Q: A lone tryptophan sits on a strand at the binding site of this target, an RloB domain-containing protein from Actinomyces.

The target sequence is: MTNGRVTENDYLQQLRQRTDRSRISVKVKVIDGDPLTVIKELEGPRSDLSDYKEVWIVVDHDGRDRHDFLAACRRLSSKRTVVHGVVSVPCFEVWLNAHYAPVKNYQNQADAQAHYRELTGLSSKDAKTLPDDFPRDKVTQAAARCHLPTDGLPEPDTQGPCPSTTMPHLLRSLGLL

The starting 72-residue minibinder is: GGAVLIEIREAPDAMEELAAEAAGSPELERRLAEIYEMIDEYDSRALKRILAESRSMEEVERRLRRYLRENR

Predicted structure:
């Protein structure tokens, strides 16, 4: 796996299947490359953005400022299609960990990933997967636990402090919160 | 790095009716699940036409499979 998005894809594909399929249609795609390169691809002539009401682009902070990425998402937005950016700080495991317990004050990606292994019991070799018994019914609790108590949930389309994620806004848009 | 895109659009109005028709029938629910997967791969104008013109779940399923095969 060239980009390490296996866990995110597994989670989001399962999330897609839980939406009210009679009311919305959801497509999940993994795109390799830097987030700004992904934006450039969506700006291109082969883009199908206008076919969708909403597009959400989920990225890790990964120690790199994402304000330019978020600004690019805003520029792509139109009356026809709203483009949202979701930044997990430092990484997506903040969201996953919050399903099990309140997140800790992670200093970097390795800290969040170590906590993920602790909570799931997965070895470091297997920690690139979503466990079969992942507590996916704990979304409401996760939304309350994916930031430090003093920080709260960041506004949509913003980069919050470490740790944080704006994943709850995506879940709400999907009707799953 | 990398990114994961989640692209969301409204399902056609007819899908609520198909879901109600399939409720309580394991065979129909299985067929509906296949229709949902095909819907994720189509453009919305083609789906609306297929649903408006089709008279049964079987016809919807057949026409969606044909459309996806022809429009990769």

How do they fit together?

A: The binder's first strand forms backbone hydrogen bonds with two target strands, one carrying that tryptophan, W56. Its second helix brings acidic side chains to target R16 and R21. All structures and outcomes here are computed, not measured, so real binding may differ.

Q: The first step is I6L, on the binder's strand, where isoleucine touches target L12, W56, V58 and L170. What happens?

A: Predicted affinity stays about the same, and the start remains the running best. Leucine keeps the backbone bond to target W56 and nestles against L12, V26, V28, L170 and L174. This hydrophobic patch seems to accept either shape.

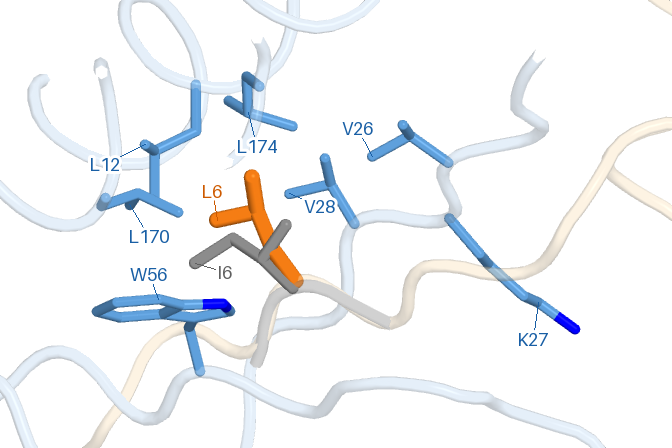
I6L near target L12, W56 and L170, with the old side chain gray, the new one orange and target residues blue. Dashes in these pictures mark polar contacts in a single prediction; some don't hold up in repeat predictions, and the text doesn't count them.

Q: What about E7Y/E37D? On the strand, E7 pairs with target K29, touches Y52 and V55, and lies near D48. On the second helix, E37 pairs with target R16 and R21.

A: Predicted affinity increases, making this the running best. Y7 lies against target K27, K29, Y52 and V55, while binder D37 keeps both salt bridges. Removing a negative charge near target D48 may help, but neither change can be credited alone.

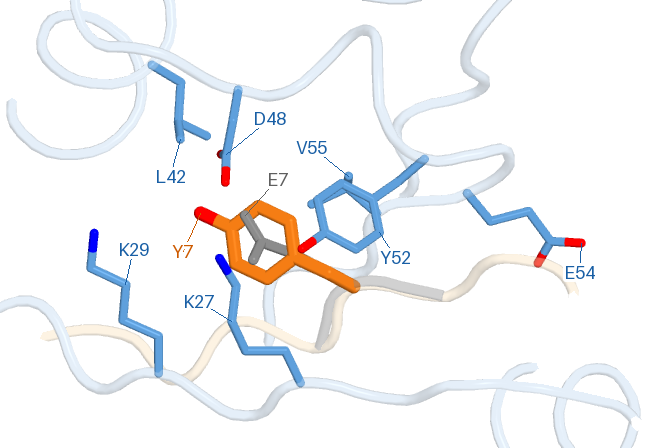
E7Y among target K27, K29, D48, Y52 and V55.

Q: Strand residue E10 forms a salt bridge with target K53. How does E10G fare?

A: There is little difference in predicted affinity, so E10 stays. Glycine only grazes target R23, I24 and S25, suggesting that the salt bridge is dispensable.

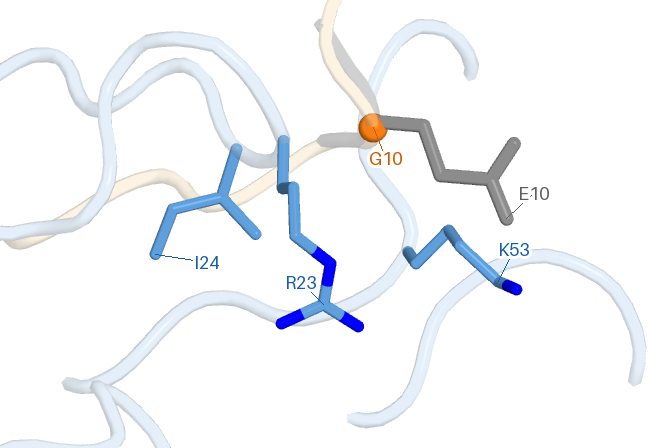
E10G beside target R23, I24 and K53.

Q: And Y42A, in a binder loop where tyrosine makes no lasting contact with the target?

A: Predicted affinity increases greatly, and the change is kept. Alanine has no lasting contact either, though binder R9 gains a hydrogen bond to target S25, and binder A11 meets target S22. These small gains hardly explain the result; an effect on the binder's own fold is possible.

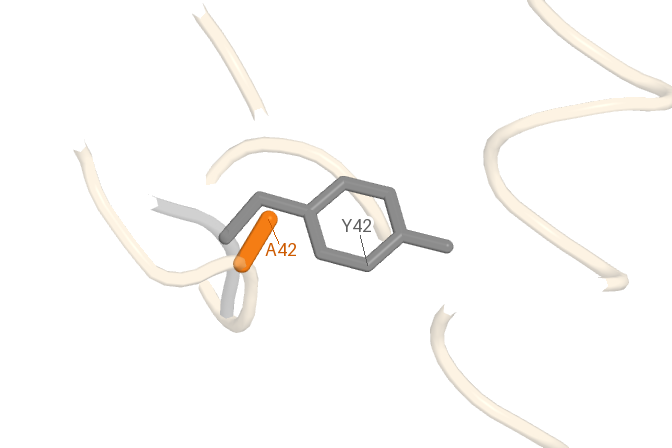
Y42A, with no target residue close enough to draw.

Q: On the strand, R9 now hydrogen-bonds to target S25 and rests against it and Y52. What does R9F do?

A: It decreases predicted affinity sharply, so R9 stays. Phenylalanine keeps the backbone bond and both neighbours, but its ring cannot supply the side-chain hydrogen bond. The position probably favors a polar, positive group.

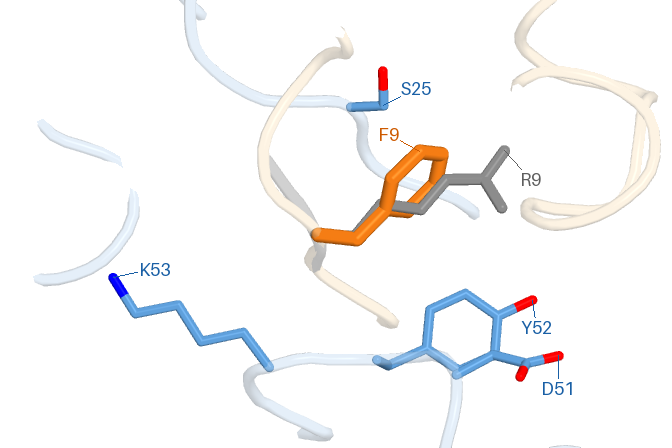
R9F near target S25, D51 and Y52.

Q: Strand residue V4 touches target E8, L12 and V30. What comes of V4W?

A: Predicted affinity holds roughly level, and valine remains. Tryptophan additionally reaches target R5, N9, V28 and K29, but binder R9 loses its side-chain bond to target S25, and binder L5 leaves target I57. Gains and losses may cancel.

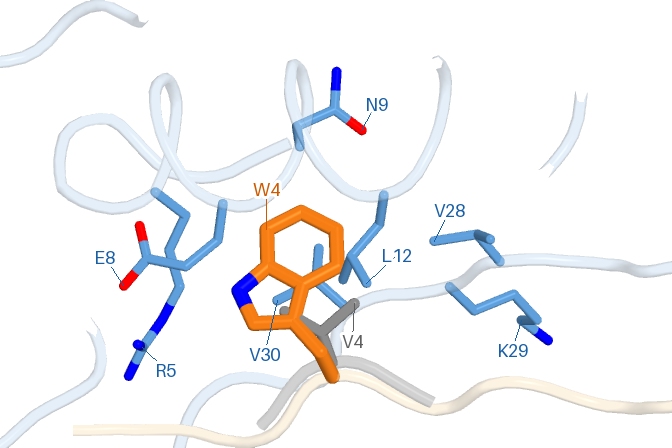
V4W among target R5, E8, N9, L12 and V30.

Q: How about E41H, where the second helix just brushes target K27?

A: Here predicted affinity decreases, and the change is dropped. Histidine settles against target K27, while binder R9 loses its side-chain bond to target S25. That loss, or giving up a negative charge near lysine, may outweigh the closer fit.

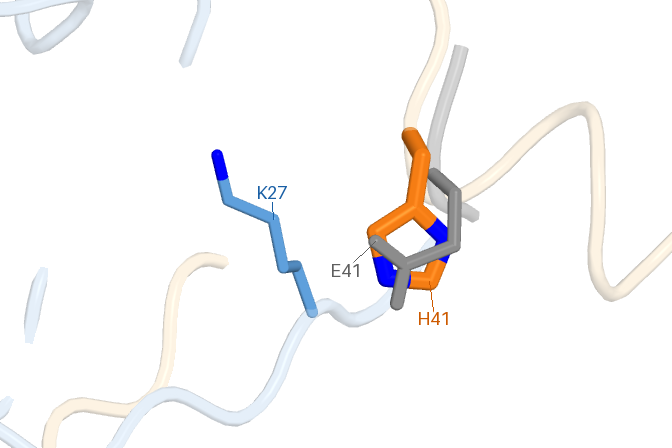
E41H beside target K27.

Q: Binder loop residue D43 sits near target D51. What follows from D43P?

A: Predicted affinity increases, giving a new running best. Proline scarcely touches target D51, which now forms a salt bridge with binder R9 and hydrogen bonds with binder S44. Relief of charge repulsion is a likely reason, and proline may also steady the loop.

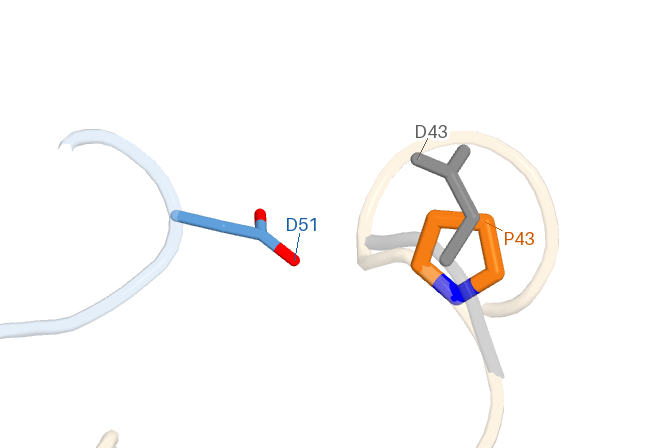
D43P beside target D51.

Q: In the second helix, I39 makes only glancing contact with target S25. What does I39A bring?

A: A large decrease in predicted affinity, so isoleucine stays. Alanine has no persistent target contact, and binder R9 loses its side-chain interactions with target S25 and D51. Isoleucine may support the binder structure that positions R9.

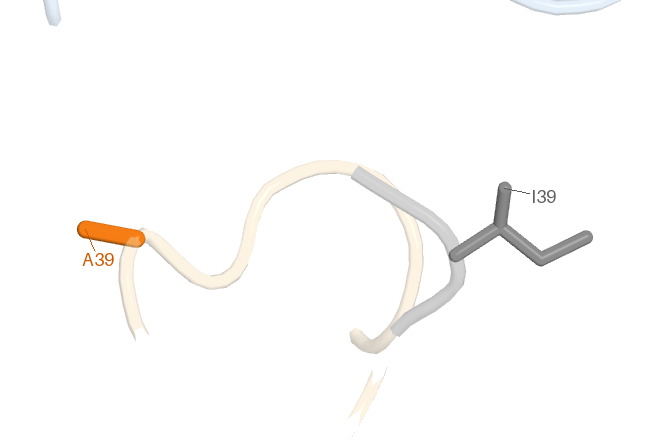
I39A, with the old binder laid onto the new pose and no target residue close enough to draw.

Q: Take V4L/D37L. V4 now touches target R5, L12 and V30, while binder D37 pairs with target R16 and R21 and hydrogen-bonds to Q17. What is the result?

A: The pair decreases predicted affinity and is set aside. L4 adds target E8 and N9, but binder L37 only skims the arginines. The lost salt bridges are the likelier cause, since position 4 tolerates tryptophan, though this step cannot separate the changes.

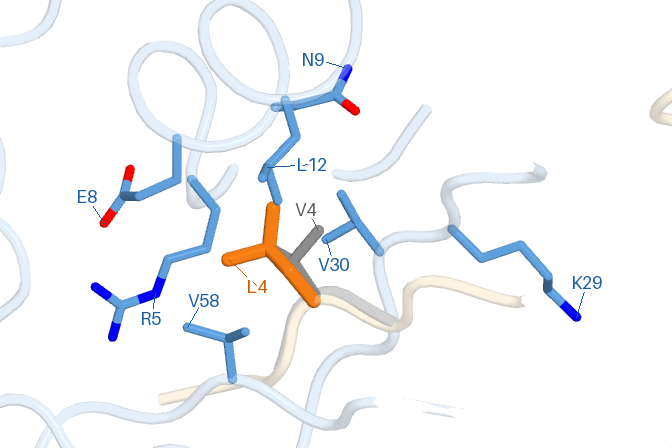
V4L among target R5, E8, N9, L12 and V30.

Q: What of A3F/Y7E, both on the strand? A3 touches target V38, and binder Y7 touches target K27, K29, Y52 and V55.

A: Predicted affinity is essentially unchanged, so neither is kept. F3 spreads over target I31, D34, P35, V38, I57 and V59. Binder E7 regains its salt bridge to target K29, along with its closeness to D48. The effects could offset each other, or both could be small.

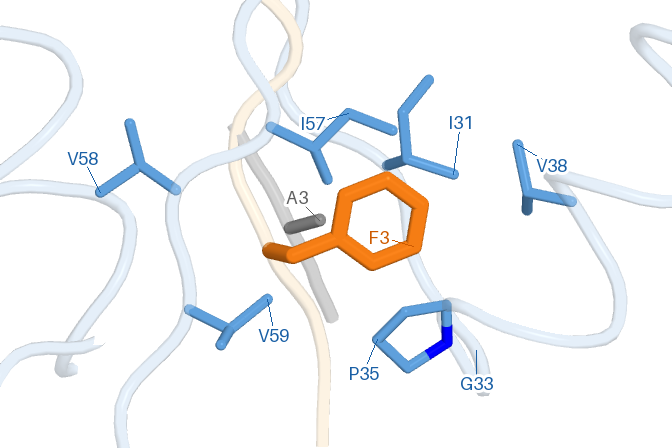
A3F among target I31, P35, V38, I57 and V59.

Q: At the binder's tip, G1 lightly brushes target R5, D32 and G33. How does G1L compare?

A: It leaves predicted affinity about where it is, and glycine stays. Leucine contacts target D34, but a greasy side chain on a chain end probably gains little from an acidic neighbour.

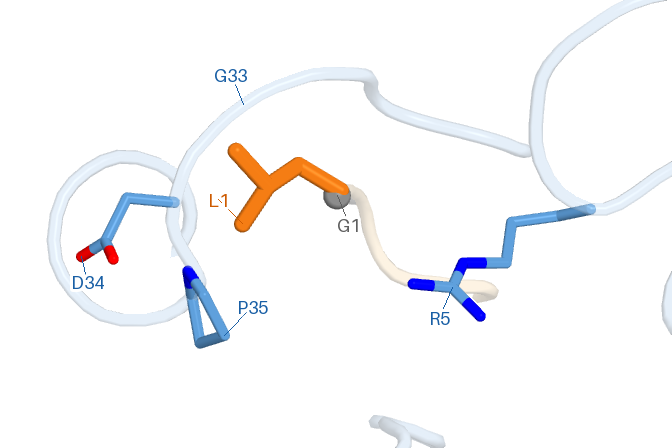
G1L near target R5, G33 and D34.

Q: And Y7M, replacing the ring that lies against target K27, K29, Y52 and V55?

A: Predicted affinity is similar, so the running best stands. Methionine keeps the backbone bond and still meets target Y52 and V55. An aromatic ring appears unnecessary here.

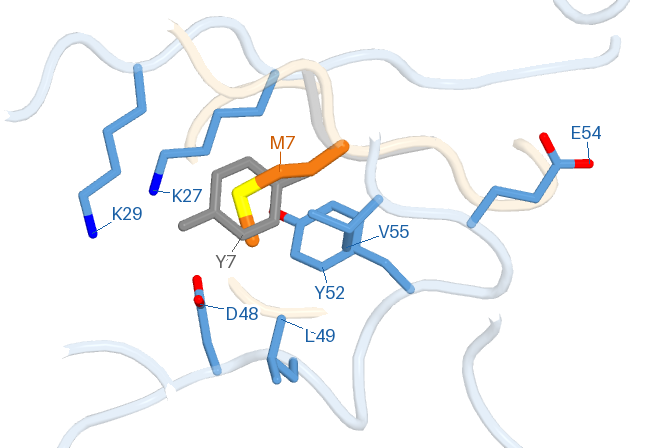
Y7M among target K27, K29, Y52 and V55.

Q: I6R/Y7I replaces that same tyrosine along with I6, which touches target L12, W56 and L170. Where does that lead?

A: Predicted affinity decreases steeply, and both changes are dropped. The binder cannot be placed reliably, so its new contacts are unknown. Putting arginine's charge into a hydrophobic patch is a plausible cause, although Y7I may contribute.

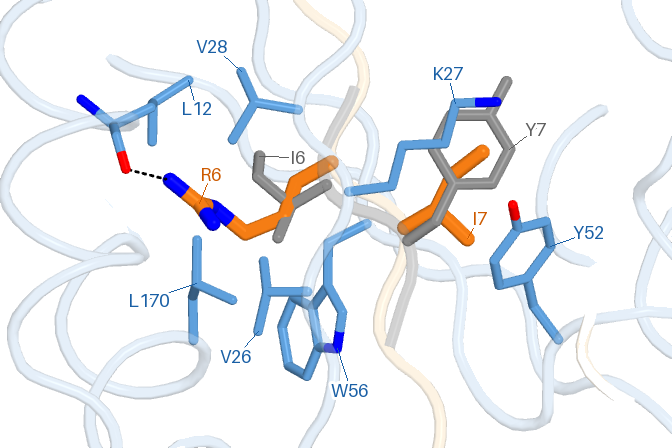
I6R/Y7I with target L12, K27, Y52, W56 and L170.

Q: What about I6G/D40L? I6 fills that patch, while D40, on the second helix, pairs with target R16 and R21 and hydrogen-bonds to S25 and the V26 backbone.

A: This step greatly decreases predicted affinity and is not kept. No dependable binding arrangement emerges. Glycine would leave the patch empty, and leucine cannot replace aspartate's polar bonds, so either or both could be responsible.

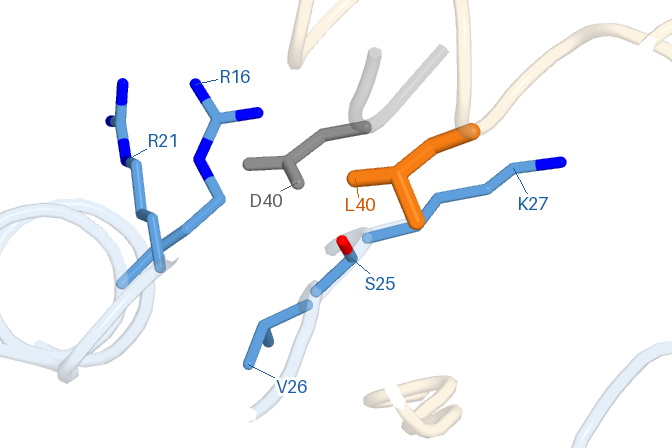
D40L with target R16, R21, S25 and V26.

Q: Which design ranks best overall?

A: The one carrying E7Y/E37D/Y42A/D43P. Its predicted affinity is far above the start's, and its interface is modelled with confidence.

Its sequence is: GGAVLIYIREAPDAMEELAAEAAGSPELERRLAEIYDMIDEAPSRALKRILAESRSMEEVERRLRRYLRENR

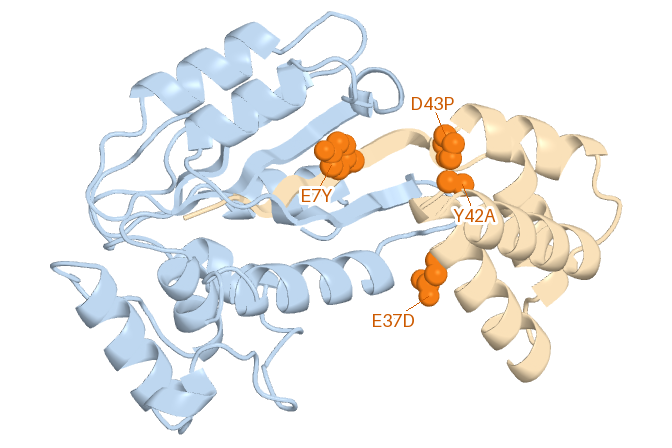
The final complex, with the target pale blue, the binder pale orange and side chains that differ from the start as orange spheres.

Q: So what does this target want from a binder?

A: The predictions favor a strand, binder residues 3 to 11, held by backbone hydrogen bonds, with hydrophobic side chains at 5, 6 and 8. Position 6 takes isoleucine or leucine, and 7 takes tyrosine or methionine. They also favor arginine at 9, facing target S25 and D51, and acidic residues at 37 and 40, facing target R16 and R21. Behind the interface, they prefer isoleucine at 39, alanine at 42 and proline at 43.

Extra bulk at binder positions 1 or 4 brings no predicted gain. The predictions argue against phenylalanine at 9, histidine at 41 and an acid at 43, and, on the evidence of paired changes, against arginine or glycine at 6 and leucine at 37 or 40.